A single tryptophan sits among the helices, strands and loops that make up this site on a YbhB/YbcL family Raf kinase inhibitor-like protein from a Streptomyces species.

Target sequence: MASLSTIRRGIPVTAERFRLSSPDVRNGGRIPETAWANGFGCTGGNQPIWLQWKGAPKTARGFAVSMQDLDAPTGSGFWHWMAWDIPADTTSLGRALPAGATSGANDAGLAGYAGPCPPAGDIAHRYRITVYALDTPDLGLPATSTPAVAALTLSSHIIGYGRITATARR

Starting design, a 68-residue minibinder with two helices: DDDDDEDEEELREMEGMLEEVEKEIESTTDKKEKKFLEQIYEKGLKLFGEMKERHRLKKLGLIDDDDQ

Folding the sequences together gives this model.
């Protein structure tokens, strides 16, 4: 690597892409109502979409997951979900995180997953869902860490990623 | 859509994260927590500087998206 360190779309250019998929939504598809917020004026189910992945680096020591609204009017977008220290033998996430994982704070000021609830009448918002393969089993972050702190900490540990971008509009 | 828009979006996102961490540092009173946040912030500033330099070189036509 030349002297320039590079991050593209929150991912180091050296990171190995792997396949991330969901039976609940295709890349470019719409987020199902079960995954929308139950709050902020929305009446969704507030349950994360099912995620599954293949081809993660065999050297992965752990995983993280995030969901980010790229179209929220904040500097870093709006982080709906951030979790880390997911065990290295994990290949799918259902409605609950596996034992050992840390469910972090979100930008709604709560712990865990806060589903989409974009402003009524706005453009469709893009929600970037990423599963990160990490070179460490332990980020050293308390669950109360903010999404910005978690995202910056993750950036030095990412060795692979899988990604779906999906939309919501009301 | 071209690569310049995506690069500028990523720079904005990193800058936003740094601003959020900076605000946390300013509001944190515990010395150990503040020191921890400052270390994360300093690493983020270094990365942001490298991202800005990469963007500058791309605008000048000296590198492409996949150059190293």
């Amino acid at each position: 690597m030349a002297s320039l360190s590079t991050i593209r779309r929150g991912i180091p250019v050296t990171a190995e892409r792997f396949r991330l998929s969901s039976p609940d939504v295709r890349n470019g598809g719409r987020i199902p109502e079960t995954a929308w917020a139950n709050g902020f004026g929305c009446t969704g189910g507030n349950q994360p979409i099912w995620l599954q992945w293949k081809g993660a680096p065999k050297t992965a020591r752990g995983f993280a997951v995030s969901m980010q609204d790229l179209d929220a009017p904040t500097g870093s977008g709006f982080w709906h979900w951030m979790a880390w220290d997911i065990p290295a033998d994990t290949t799918s996430l259902g409605r609950a995180l596996p034992a050992g994982a840390t469910s972090g704070a979100n930008d709604a000021g709560l712990a865990g997953y806060a589903g989409p609830c974009p402003p009524a009448g706005d453009i469709a918002h893009r929600y970037r869902i990423t599963v990160y393969a990490l070179d460490t089993p332990d980020l050293g972050l308390p669950a109360t860490s903010t999404p910005a702190v978690a995202a910056l900490t993750l950036s030095s540990h990412i060795i692979g990623y899988g990604r779906i971008t999906a939309t919501a509009r009301r | 859509d071209d690569d310049d828009d995506e690069d500028e979006e990523e720079l904005r996102e990193m800058e936003g994260m740094l601003e959020e961490v900076e605000k946390e540092i300013e509001s944190t009173t515990d010395k150990k927590e503040k020191k921890f946040l400052e270390q994360i912030y300093e690493k983020g500033l270094k990365l942001f500087g490298e991202m800005k330099e990469r963007h500058r070189l791309k605008k000048l036509g000296l590198i492409d998206d996949d150059d190293q």

All structures and outcomes here are computed, and none has been measured. Each step makes substitutions in the parent sequence, the best design so far.

## Step 1: Three tryptophans

The starting design has no reliable pose, so its contacts are unknown. What does E9W/M14W/Q68W do, with two tryptophans in helix 1 and one at the binder's tail?

Predicted affinity stays about level. The added aromatic surface brings no settled pose.

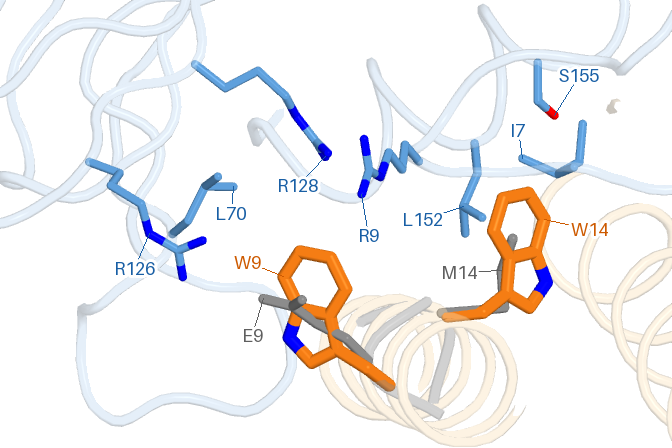
Binder M14W and E9W near target I7, R9 and L152, with old side chains gray, new ones orange and target residues blue. Throughout, dashed lines are the polar contacts of just the one model drawn; only those that persist from model to model count as bonds in the text.

## Step 2: Proline and lysine

How does the unplaced binder respond to E6P/E24K, which removes two acids from helix 1?

Predicted affinity falls. Proline can disrupt a helix and lysine reverses a charge, but without a trustworthy pose neither can be blamed.

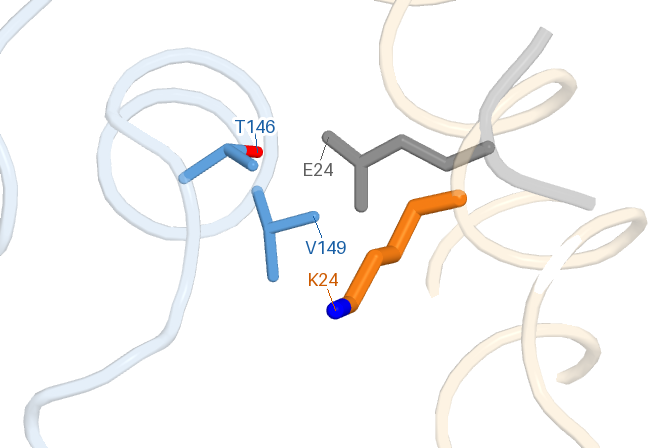
Binder E24K with target T146 and V149.

## Step 3: Surface charges

E13Q/E50K/R54Q alters one charge on helix 1 and two on helix 2, none with known partners. Does that matter?

There is little change in predicted affinity, and the binder's placement remains uncertain.

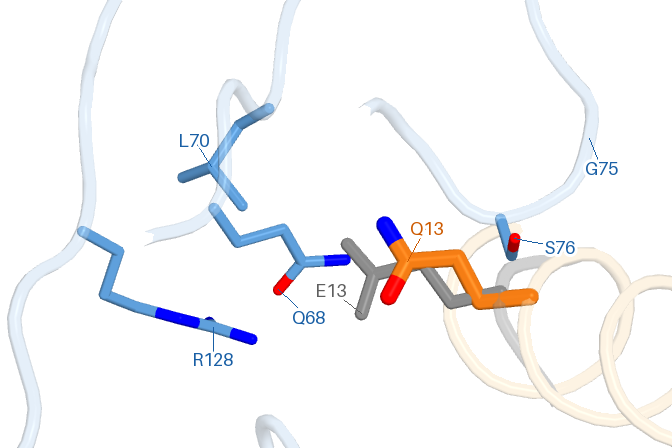
Binder E13Q with target Q68, S76 and R128.

## Step 4: Serine and two aromatics

What follows from E20S in helix 1 together with E33Y/H55F in helix 2, again with no known contacts to lose?

Predicted affinity rises, a credible pose appears, and this becomes the parent sequence. Binder S20 grazes target A148, Y33 lightly meets target P142, S145 and V149, and F55 has no lasting partner. Removing two acids beside an uncharged patch may help, though the three substitutions are not separated.

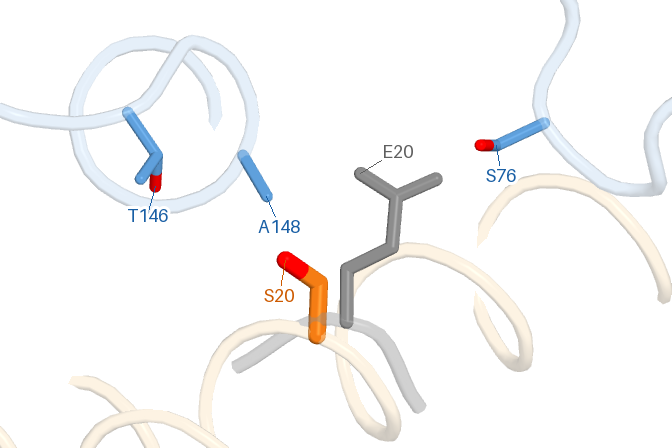
Binder E20S with target S76, T146 and A148.

## Step 5: Leucine at 17

Binder M17, in helix 1, rests against target A148 and L152. What does M17L change?

Predicted affinity holds steady. Leucine keeps both partners and adds target S76, W79 and A151, so touching more residues need not improve a design.

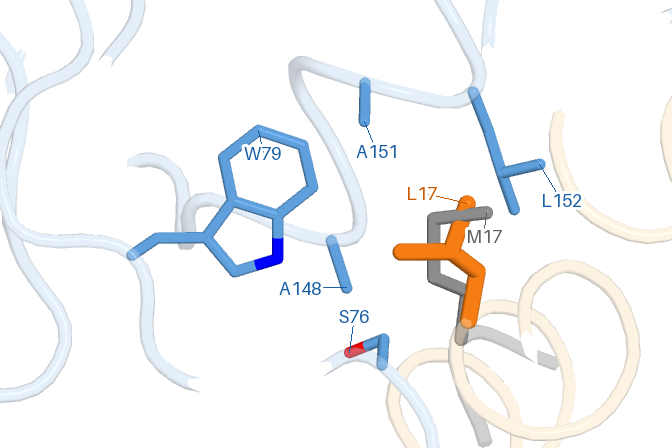
Binder M17L with target S76, W79, A148, A151 and L152.

## Step 6: Two acids on helix 2

Binder E38 has no regular partner, while E50 lies against target S5. How does E38K/E50H fare?

It makes no clear difference to predicted affinity. K38 stays off the interface and H50 leans on target L4, apparently an even trade.

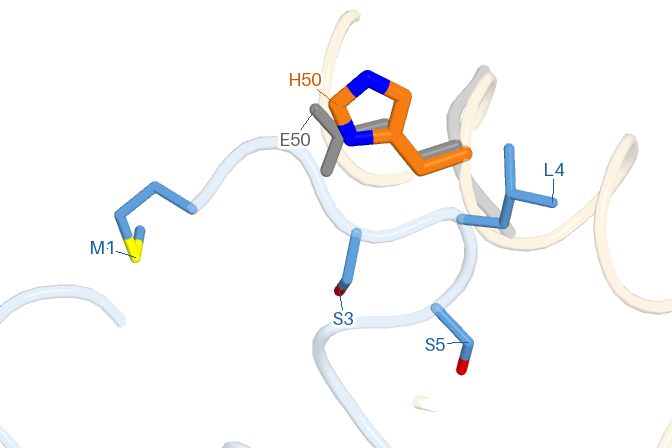
Binder E50H with target L4 and S5.

## Step 7: Beside the arginines

In helix 1, binder E6 forms a salt bridge with target R9, and E10 lies against target R8 and R9. What comes of E6D/E10W?

Predicted affinity falls and the pose becomes unreliable. Tryptophan may be too bulky beside this loop, although the shorter acid at 6 could contribute.

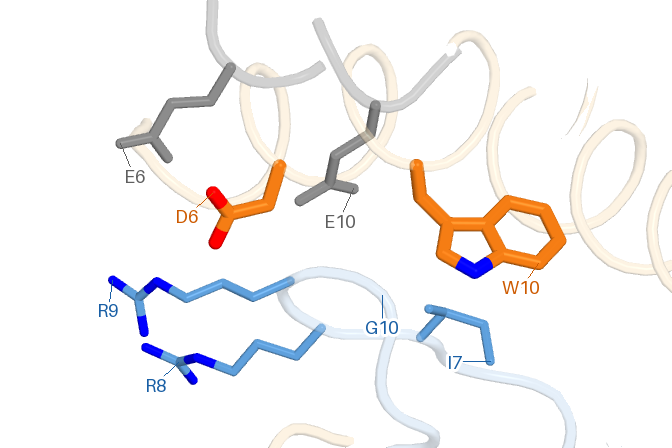
Binder E10W and E6D with target I7, R8, R9 and G10.

## Step 8: Serine at 10

What if E10S alone replaces the glutamate lying against those two target arginines?

Predicted affinity rises sharply, and the substitution is kept. S10 hydrogen-bonds to the backbone of target R9. Binder D7 gains a salt bridge with target R8, V21 reaches target L152 and L47 reaches target S5, while binder E9 loses its bridge to target R126. A small polar side chain probably lets the helix settle against the loop.

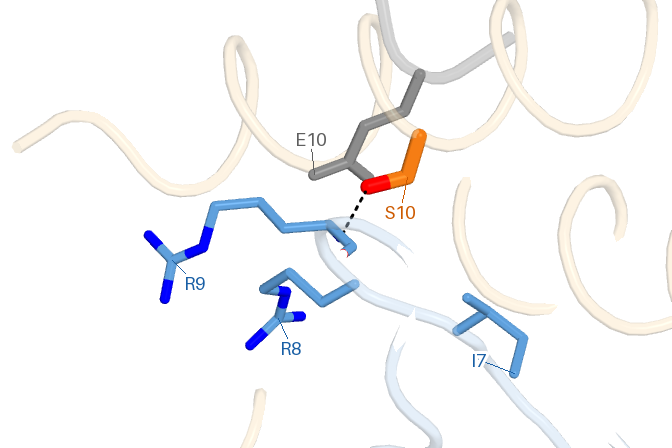
Binder E10S with target I7, R8 and R9.

## Step 9: Along helix 2

Binder G44 has no stable contact, E50 touches target L4 and hydrogen-bonds to target S5, and K58 sits near the like charge of target R8. What is the effect of G44S/E50H/K58Y?

The result is a fall in predicted affinity. S44 meets target L152, but H50 keeps only L4 and Y58 finds no partner. The contacts from binder V21 to target L152, L47 to target S5 and E53 to target L4 also disappear. These scattered losses suggest a shifted fit, with no single substitution clearly responsible.

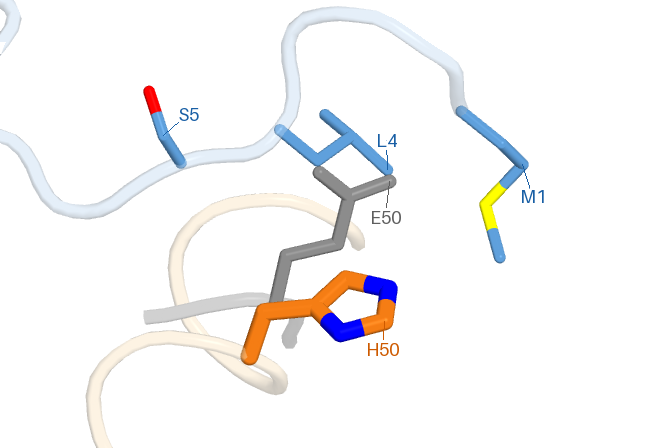
Binder E50H with target M1, L4 and S5.

## Step 10: Two bridges and a valine

Binder E13 and the tail's D65 form salt bridges with target R128 and R8, respectively. V21 nestles against target A148, V149 and L152. Where does E13H/V21Y/D65K lead?

Predicted affinity falls steeply, and no dependable pose remains. Tyrosine may crowd the target helix, lysine may repel R8, and histidine gives up an acid's charge. Any of these could contribute.

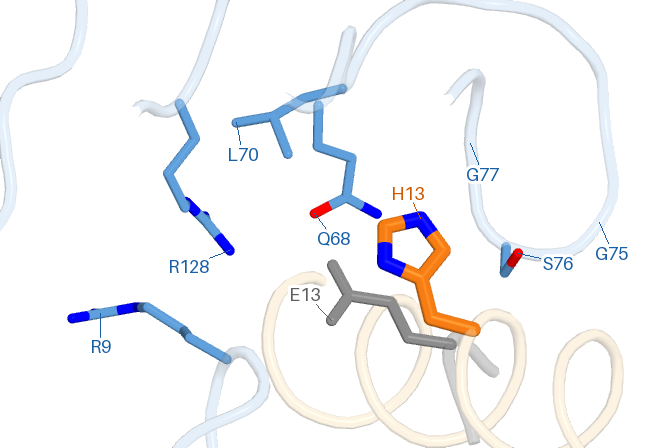
Binder E13H with target Q68, S76 and R128.

## Step 11: Both helices and the tail

Binder M17 contacts target L152, F36 in helix 2 contacts target L141, and D64 in the tail has no steady partner. What does M17Q/F36L/D64T bring?

Predicted affinity rises, and all three carry forward. Q17 still meets L152, L36 only brushes target G140, L141 and P142, and T64 stays free. Binder E24 now rests on target T146. The contacts do little to explain the gain.

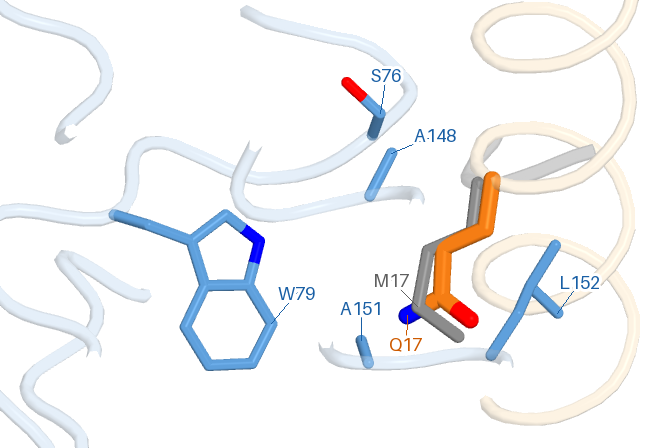
Binder M17Q with target S76, W79, A148 and L152.

## Step 12: Alanine at 17

Binder Q17 lies against target L152. How does trimming it with Q17A turn out?

Predicted affinity falls. Alanine still touches L152, but binder E24 no longer rests on target T146 and the binder's Q68 leaves target V13. Since methionine, leucine and glutamine all serve here, a larger side chain probably helps seat the helix.

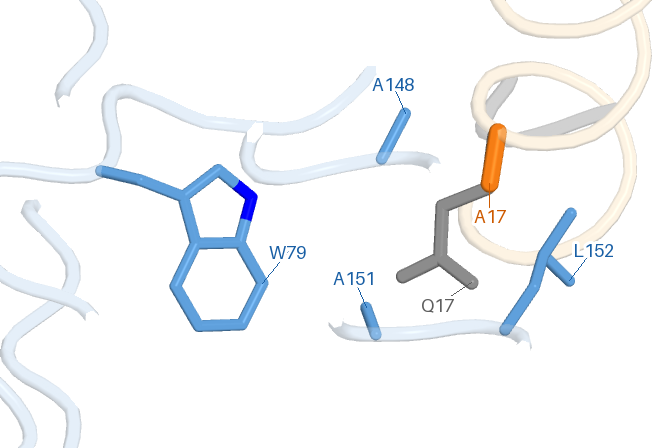
Binder Q17A with target W79, A148, A151 and L152.

## Step 13: Serine at 6

Binder E6 both packs against target R9 and forms a salt bridge with it. What happens with E6S?

Predicted affinity is essentially unchanged, although serine only skims target R8 and R9. The bridge appears dispensable, perhaps because water competes for charges near the end of the helix.

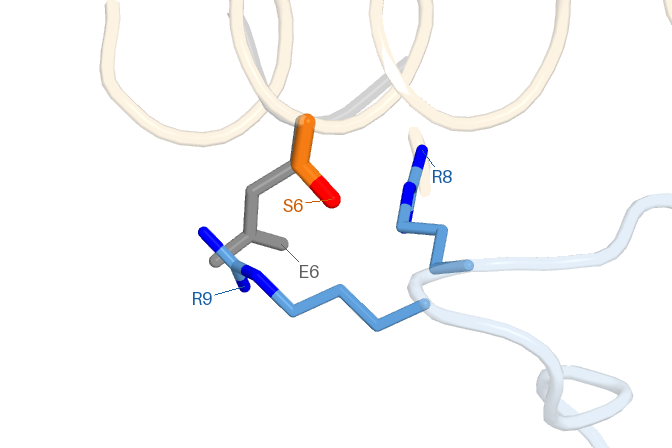
Binder E6S with target R8 and R9.

## Step 14: Two tryptophans and a serine

Binder L18 touches target L152, E24 hydrogen-bonds to target T146, and K58 remains near target R8. How does L18W/E24S/K58W compare?

A large fall in predicted affinity comes with the loss of a reliable pose. Tryptophan may not fit against L152, and serine may be too short to reach T146, but the combination hides their separate effects.

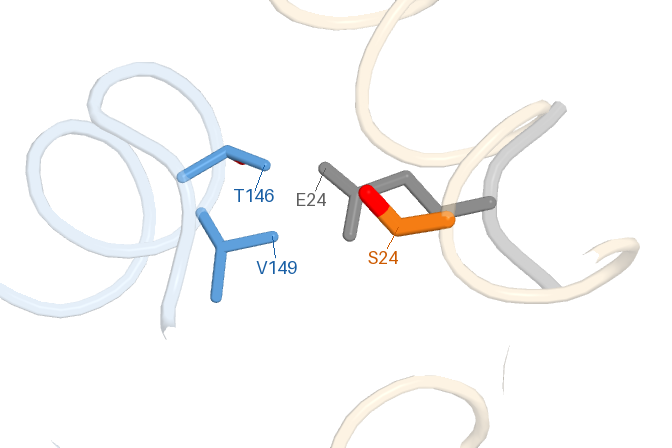
Binder E24S with target T146 and V149.

## Step 15: The middle of helix 1

Binder G16 hardly reaches target G75 and S76, and S20 only grazes target A148. What does G16S/S20Q do?

Predicted affinity rises, giving a new parent sequence. S16 packs against G75 and Q20 against A148. Binder E13 now meets target S76, while Q17 hydrogen-bonds to S76 and touches A148. The binder's Q68 loses target V13. Together the larger side chains seem to fill a gap, and replacing glycine may also steady the helix.

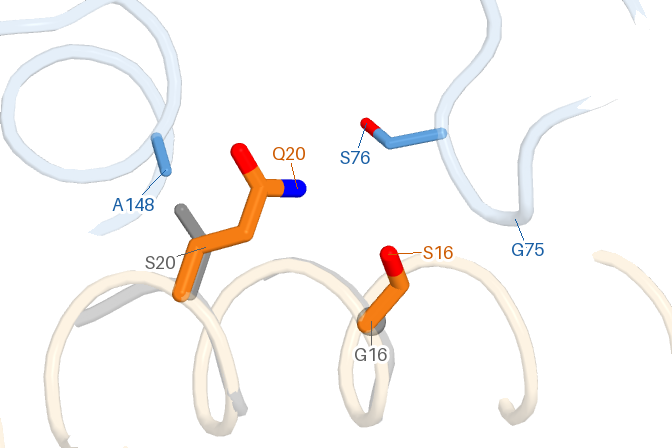
Binder G16S and S20Q with target G75, S76 and A148.

## Step 16: Positions 2 and 50

Binder D2 has no consistent partner, while E50 touches target L4 and hydrogen-bonds to both the side chain and backbone of target S5. What results from D2E/E50H?

Predicted affinity barely moves. E2 stays free, and H50 packs against L4 and bonds to its backbone, possibly making up for the S5 bonds. Binder M14 shifts from target L152 to I7, and binder E53 and R54 lose L4.

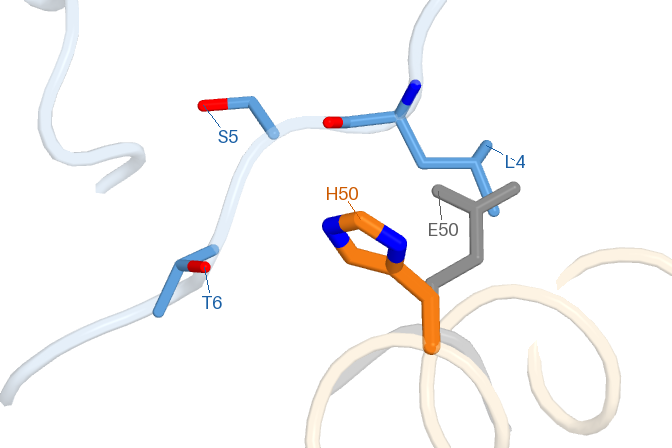
Binder E50H with target L4, S5 and T6.

## Step 17: Around the target's L152

Binder M14 contacts target L152, while G44 has no stable contact. How does M14F/G44S fare?

Predicted affinity is much the same. F14 and S44 both touch L152, and the binder's Q68 regains target V13. With several side chains already around L152, further packing may add little.

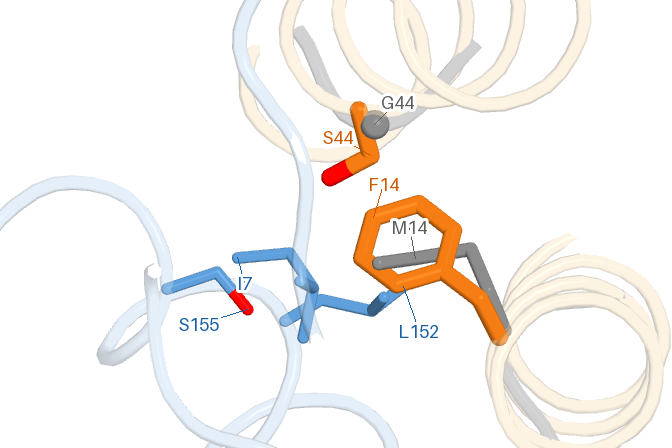
Binder M14F and G44S with target I7, L152 and S155.

## What the target asks of a binder

The best design comes from step 15, with a confidently modelled interface and far higher predicted affinity than the start.

Final sequence: DDDDDEDEESLREMESQLEQVEKEIESTTDKKYKKLLEQIYEKGLKLFGEMKERFRLKKLGLITDDDQ

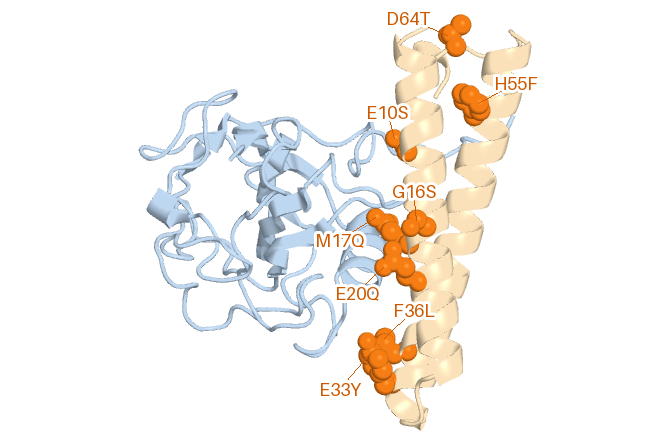
The whole final complex, with the target pale blue, the binder pale orange and side chains that differ from the start as orange spheres.

The predictions favor a hydrophobic cover for target L152 and V149, supplied by binder M14, L18, V21, L37 and I40. Polar side chains line its edge: binder S16 at target G75, Q17 at S76, Q20 at A148 and E24 at T146. Position 17 does better with glutamine than with alanine.

At the target's N-terminal loop, the clearest preference is for a small hydrogen-bonding residue at binder position 10, with serine meeting the backbone of target R9. Binder D7 and D65 offer acids to target R8, while L47, E50, M51, E53 and R54 cover target residues 4 to 7. Binder position 6 tolerates serine, and 50 can accept histidine.

The predictions argue against shrinking position 17. They also disfavor combinations that put large aromatics at 10, 18, 21 or 58, replace E24, or put lysine at 65, although none of those substitutions is tested alone.